# Fitting a minibinder to the strands and loops of a coil containing protein

The binder covers a patch of strands and loops on its target, known as Coil containing protein. The patch is rich in acidic side chains, interspersed with hydrophobic residues and backbone groups available for hydrogen bonding.

Target sequence: MKTKLLLALLNTNLKTVGVQFKDHNGQPFGKVYTYKTDIKELEVGDEVVVDAPSTGLTVVVVSELHDIADLDEKATFEYKWIVAKVDTAAHKERLEKEEELAKEFAVIQRKVKQVKMIENLKASLGYGKDDKCEELEALIAKITAQ

The starting design is an 89-residue minibinder that meets this surface mainly through helix 2, helix 3 and the loop between them.

Starting sequence: GRAARARRRRRYANLSIPSSPEDRPPGGYSEDQLEYAADLTVSRWPAPPERRARAVENQVAYARRKRGLSPEEAERFRRALREAYREAD

Modelled complex:
């Protein structure tokens, strides 16, 4: 009867997953390595960090989610833990904010070019920086409507 | 619902699931064994509704490799996983 063992495992968050290291193209390949985890929600394809002997903290890909039966009938596990799950939400938010700022800067750059164009037009027509007349104002309105 | 899950839990009291293809039962896996495995899997690896279809297929593929499920057993397991996810809501 394995009911008592099953209940003990259900009362712990200890689980194992299989992971694969990445090749030089960033794709998972090769042997599946088993690591311990208590992370509740993992999906095949998720990235996690392990502490590998030769490379230190290394990003690997989850390729297998092991169920409770794998824990019950295997030899005692002496495996290392997953260090952390990779979460890129804040990184994506920063990139989105940068993209928004770049769009705002482009609008500003366009307006600066218009101001310079107006100043050059005034100089070419012999006007001073603060001079106004009906002809000049009509030309300026035409430029700013662009 | 809850009552159906409670009845299934009582049926599972003496079940176990072999952990390798070599330990596959000579007559194959019973429906109760596959339902038990599905309940364990969902309990250990919950998934939000938008990830469940992918989670089911990944777990079916894993169980085929690990436990040697036949195509018919894999389909029964798939159904059991889907039902277990629905009951977890």

All structures and binding effects here are computed, and none is measured. In each round, a script edits the baseline, meaning the best design so far, and the variant is compared with it. Edits always refer to binder residues.

## Helices 2 and 3 along the acidic patch

Round 1: What does R65V do in helix 3?

Prediction: It is expected to reduce affinity sharply. The binder's R65 forms a salt bridge with target E64, which short, uncharged valine cannot replace. The variant has no reliable placement on the target, suggesting that this charge pair helps position the helix.

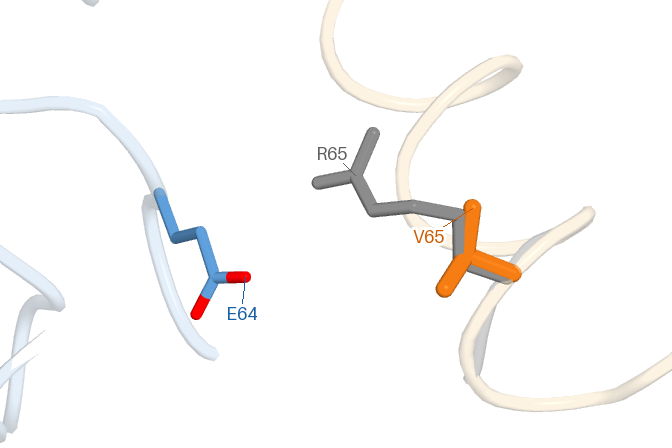
R65V overlaid on the baseline pose near target E64, with the old side chain gray, the new one orange and the target residue blue. Each close-up shows one of several predicted models, with close polar atoms joined by dashes; the discussion ignores those that don't recur across predictions.

Round 2: How does Y36L/N58V compare?

Prediction: The score is essentially unchanged. Position 36 in helix 2 has no lasting target contact before or after, while valine at 58 in helix 3 rests against target V44, as asparagine does. Binder K66 loses its salt bridge to target D70. Neither edit is kept.

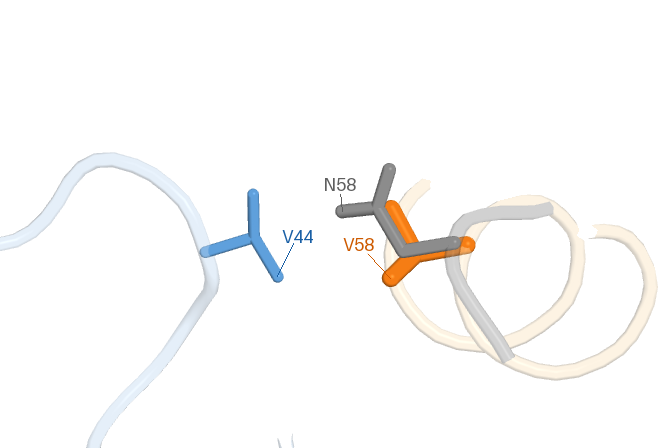
N58V beside target V44.

Round 3: What about N58H?

Prediction: This design is far superior by the score and becomes the baseline. Histidine lies against target V44, just as asparagine and valine do, so the contacts alone do not explain the gain. Its flat ring may cover that hydrophobic side chain more fully.

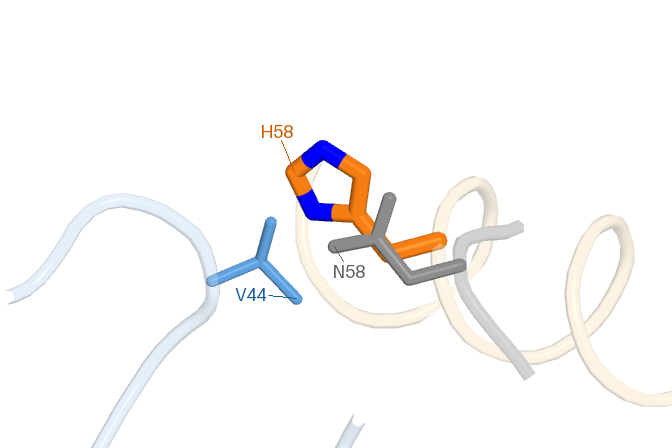
N58H beside target V44.

Round 4: What happens with T41L in helix 2?

Prediction: The calculation strongly disfavors it. Threonine only grazes target D67, whereas leucine presses against it. A hydrocarbon side chain here may shield the carboxylate from water without offering a hydrogen bond in return.

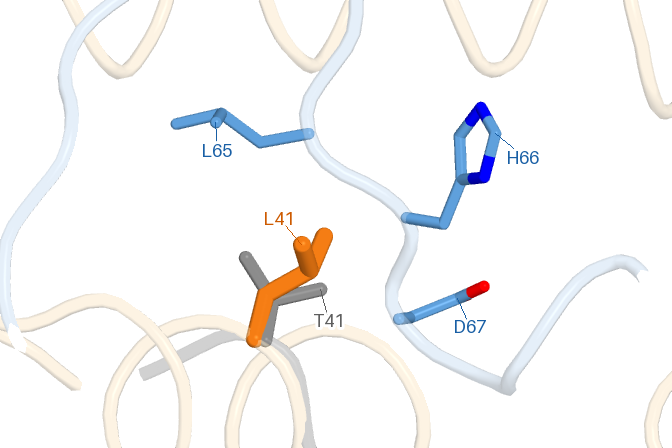
T41L with target L65, H66 and D67.

Round 5: How does Q59K/Y62R fare in helix 3?

Prediction: Binding is predicted to weaken greatly. In the baseline, binder Q59 hydrogen-bonds to the backbone of target L65, and binder Y62 lies across target E64 and H66. Extra positive charge might seem suited to an acidic surface, but the variant's binding position becomes uncertain. This round cannot separate the effects of the two edits.

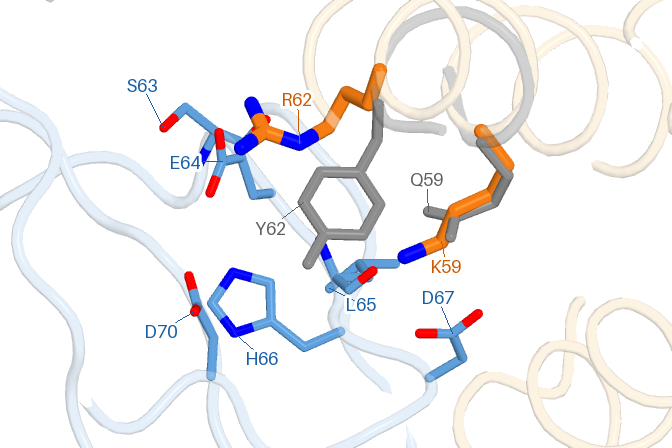
Q59K/Y62R overlaid on the baseline pose near target E64, L65 and H66.

Round 6: What is the effect of R44T in helix 2?

Prediction: Affinity is expected to stay about the same. The baseline arginine reaches target N11, L14, K15 and D67. Threonine gives up N11 and L14 but still touches K15, bonds to it through its own backbone, and hydrogen-bonds to the backbone of D67. Arginine's long reach therefore seems dispensable, although the edit is not adopted.

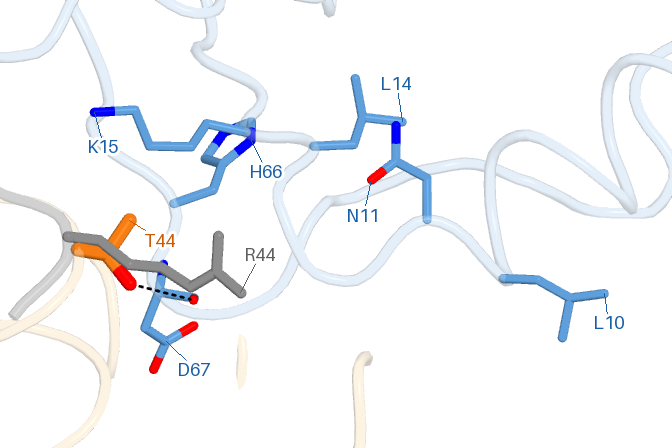
R44T with target N11, L14, K15 and D67.

## Around the target's E64 to D70 stretch

Round 7: Where does T41I/Y62H leave the design?

Prediction: It is far inferior by the score. Isoleucine at 41 turns a glancing contact with target D67 into a closer one. Histidine at 62 keeps target E64 and hydrogen-bonds to D70, but leaves H66. Binder R44 also lets go of target D67. Either edit, or both, could be responsible.

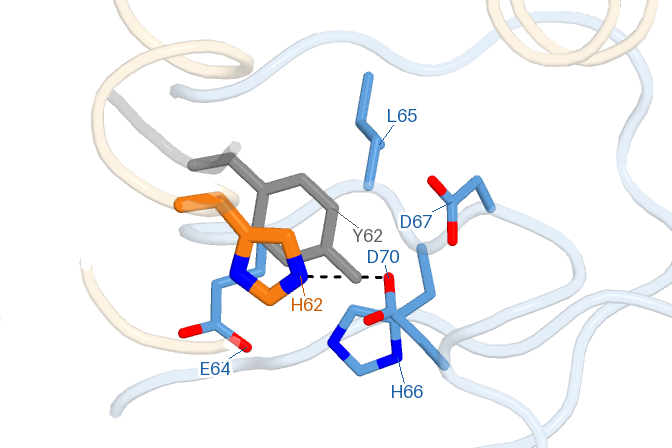
Y62H with target E64, H66 and D70.

Round 8: What does A37E do in helix 2?

Prediction: A large loss of affinity is expected. Alanine scarcely reaches target D67, while glutamate brings a negative charge close to it, making repulsion a likely cause. Contacts also shift elsewhere: binder I17 and L40 leave target I68, and binder R44 moves against it.

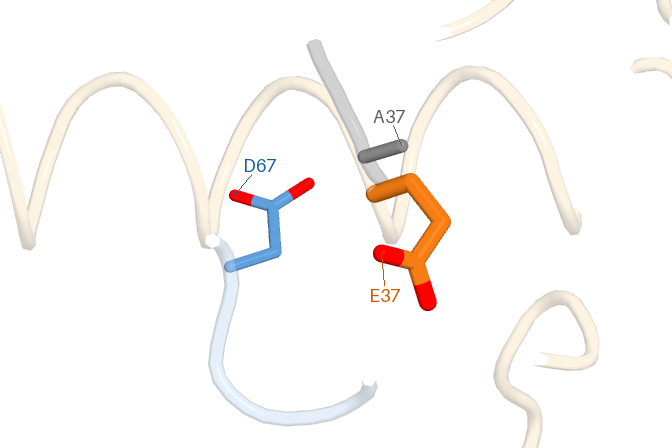
A37E beside target D67.

Round 9: How does Y62Q compare?

Prediction: It is heavily disfavored by the calculation. Glutamine stays against target E64 and adds hydrogen bonds to D70 and the backbone of L65, but loses tyrosine's contact with H66. Binder R44 again releases target D67. The new bonds apparently cannot make up for a broad aromatic face.

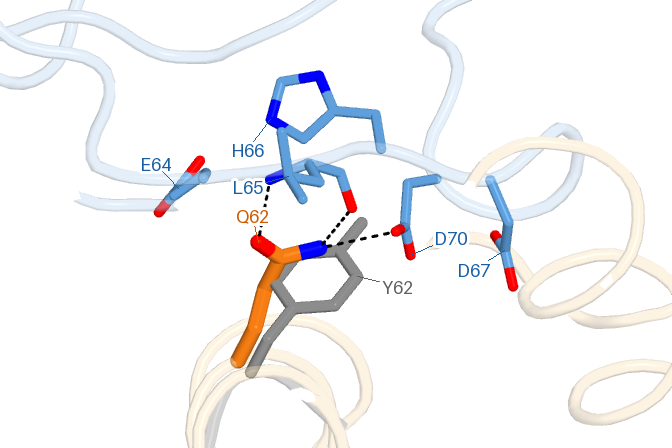
Y62Q with target E64, L65, H66 and D70.

Round 10: And Y62R on its own?

Prediction: The edit is predicted to weaken binding severely. Tyrosine's fit against target E64 and H66 gives way to a complex too uncertain to interpret. Flexible, charged arginine seems a poor substitute for the ring, and this edit alone could account for round 5.

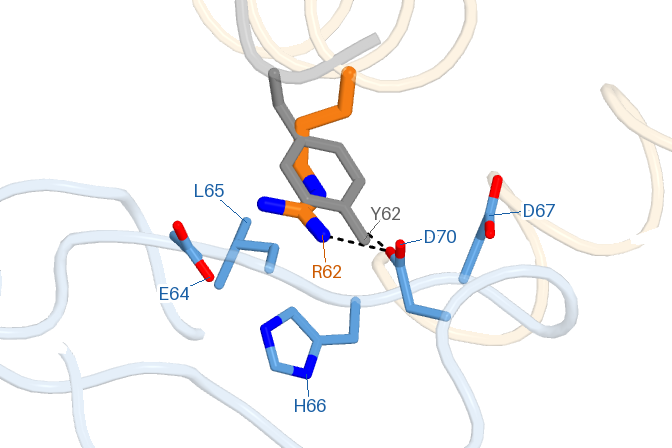
Y62R with target E64, H66 and D70.

## The binder's loop between helices 2 and 3

Round 11: What follows from W45E?

Prediction: The variant is far inferior by the score. Binder W45 nestles among target K15, V17, L42 and L65 and hydrogen-bonds to the backbone of H66. With glutamate, no dependable binding arrangement emerges, plausibly because a small charged group cannot cover this largely hydrophobic site.

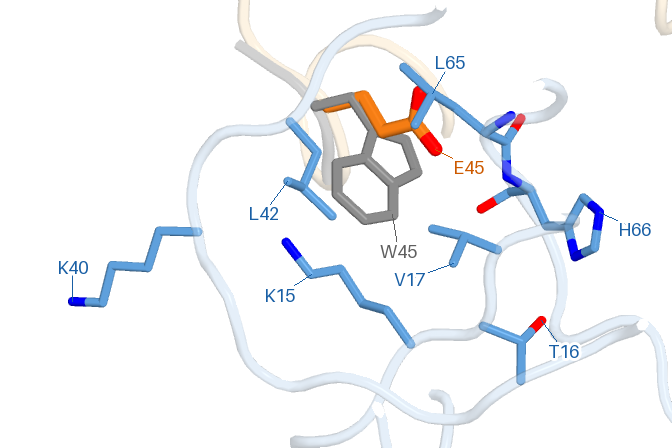
W45E overlaid on the baseline pose among target K15, V17, L42, L65 and H66.

Round 12: How does W45Y/H58N fare?

Prediction: The pair is expected to reduce affinity greatly. Tyrosine is aromatic but smaller than tryptophan, and may not span the site around target V17 and L42. The new contacts are unclear because the binder cannot be placed reliably. Since H58N also reverses the round 3 edit beside target V44, tyrosine's own effect is unknown.

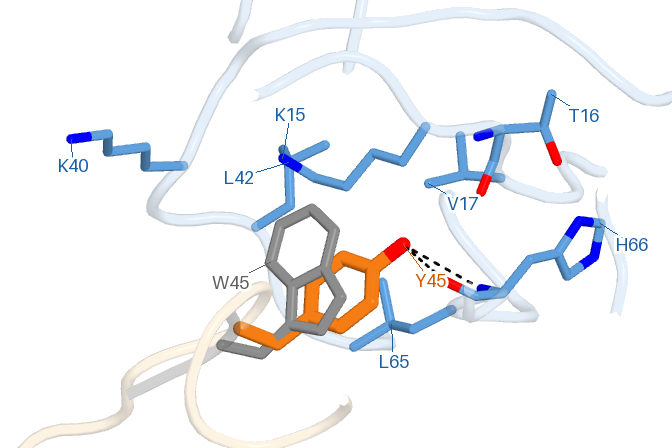
W45Y among target K15, V17, L42, L65 and H66.

## Target D67 and the surrounding surface

Round 13: What does R67M do in helix 3?

Prediction: The calculation disfavors it by a wide margin. Binder R67 forms a salt bridge with target D67. Methionine offers a long side chain without the charge, and the modelled complex becomes unreliable, suggesting that the charge matters.

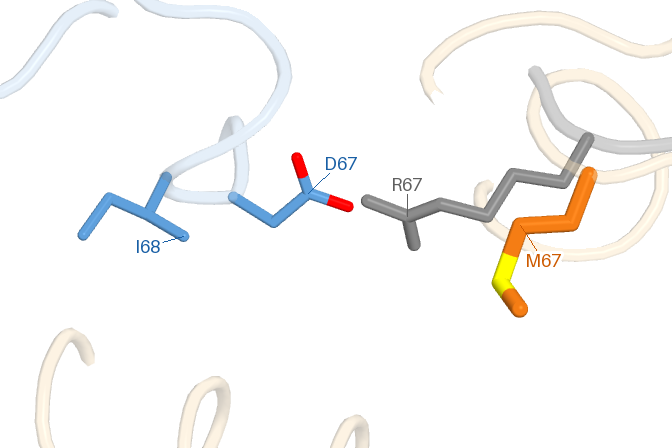
R67M with target D67 and I68.

Round 14: What happens with A37I/E73D?

Prediction: The pair is predicted to strengthen binding, and both edits join N58H in the baseline. Isoleucine at 37 settles against target D67, which alanine only brushes, while binder R44 sheds some contact with target L14 and D67. Position 73 in helix 4 has no consistent target contact in either form. Added packing without glutamate's repulsion is a plausible explanation, but neither edit is tested alone.

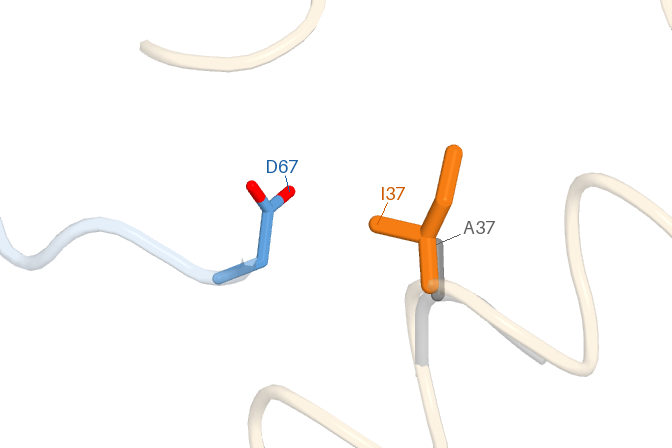
A37I beside target D67.

Round 15: How does R51K/Y62Q compare?

Prediction: It is far inferior by the score. Lysine at 51 in helix 3 preserves arginine's packing and salt bridge with target E43. Glutamine at 62 again trades target H66 for a bond to the L65 backbone, and binder I37 and R44 lose their hold on target D67. New salt bridges from binder K66 and R67 apparently do not compensate. Round 9 points to Y62Q, though R51K may contribute.

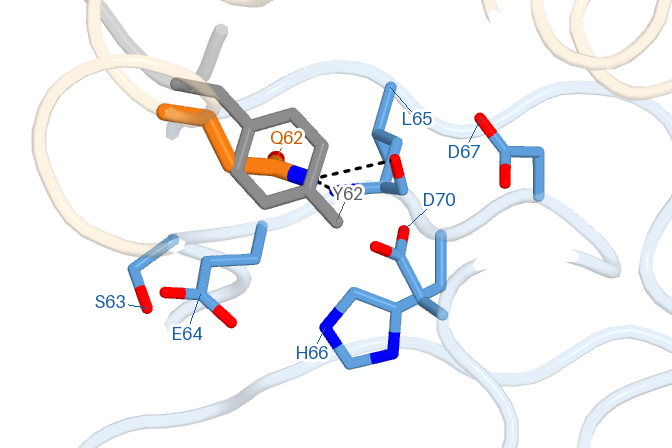
Y62Q with target E64, L65 and H66.

## Beside target L65

Round 16: What is the effect of W45L/Q59Y?

Prediction: Much weaker binding is expected. Leucine is hydrophobic but lacks tryptophan's breadth and a side-chain donor for the target's H66 backbone. Tyrosine adds bulk where glutamine bonds to the target's L65 backbone. The variant finds no well-defined seat, and the loss cannot be assigned to either edit.

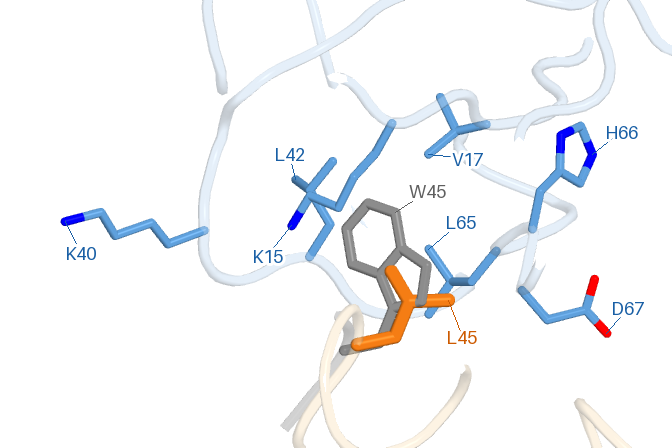
W45L overlaid on the baseline pose among target K15, V17, L42, L65 and H66.

Round 17: What about T41H?

Prediction: The calculation has no clear preference, so the baseline stands. Where threonine skims target D67, histidine leans on target L65, and binder Q59 gains packing there too. Contacting L65 rather than D67 may explain why histidine is tolerated and leucine is not.

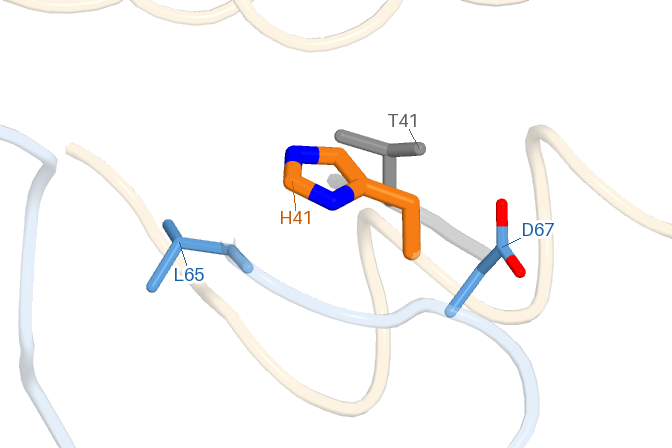
T41H with target L65 and D67.

## The whole interface

The best design overall carries A37I/N58H/E73D. It is far superior to the start by the score, and its interface is predicted with confidence.

Final sequence: GRAARARRRRRYANLSIPSSPEDRPPGGYSEDQLEYIADLTVSRWPAPPERRARAVEHQVAYARRKRGLSPEDAERFRRALREAYREAD

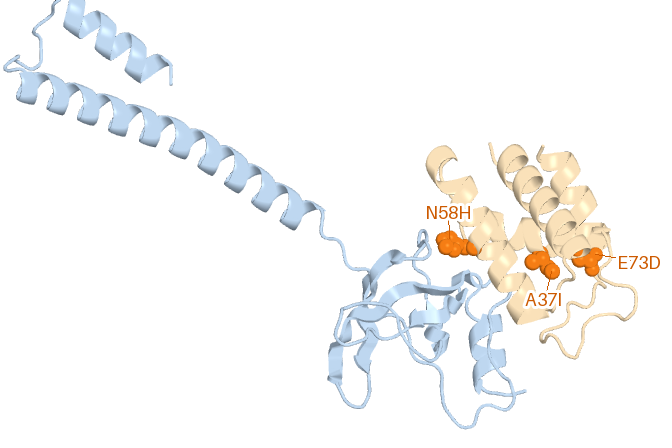
The final complex, with the target pale blue, the binder pale orange and the A37I, N58H and E73D side chains as orange spheres.

The predictions favor a binder that lays rings against this target: W45 in the site formed by target K15, V17, L42 and L65, Y62 across target E64 and H66, and H58 on target V44. Around them, they favor positive charges paired with specific acids, especially binder R65 with target E64 and binder R67 with target D67. Binder R51 and R54 also pair with target E43, and binder Q59 bonds to the target's L65 backbone, though their individual contributions are untested.

On helix 2, isoleucine at 37 is favored, at least alongside E73D, while position 44 tolerates threonine and position 41 accepts threonine or histidine. The calculations argue against glutamate at binder positions 37 or 45, leucine at 41, hydrophobic replacements for R65 or R67, and exchanging the Y62 ring for extra charge or hydrogen bonds.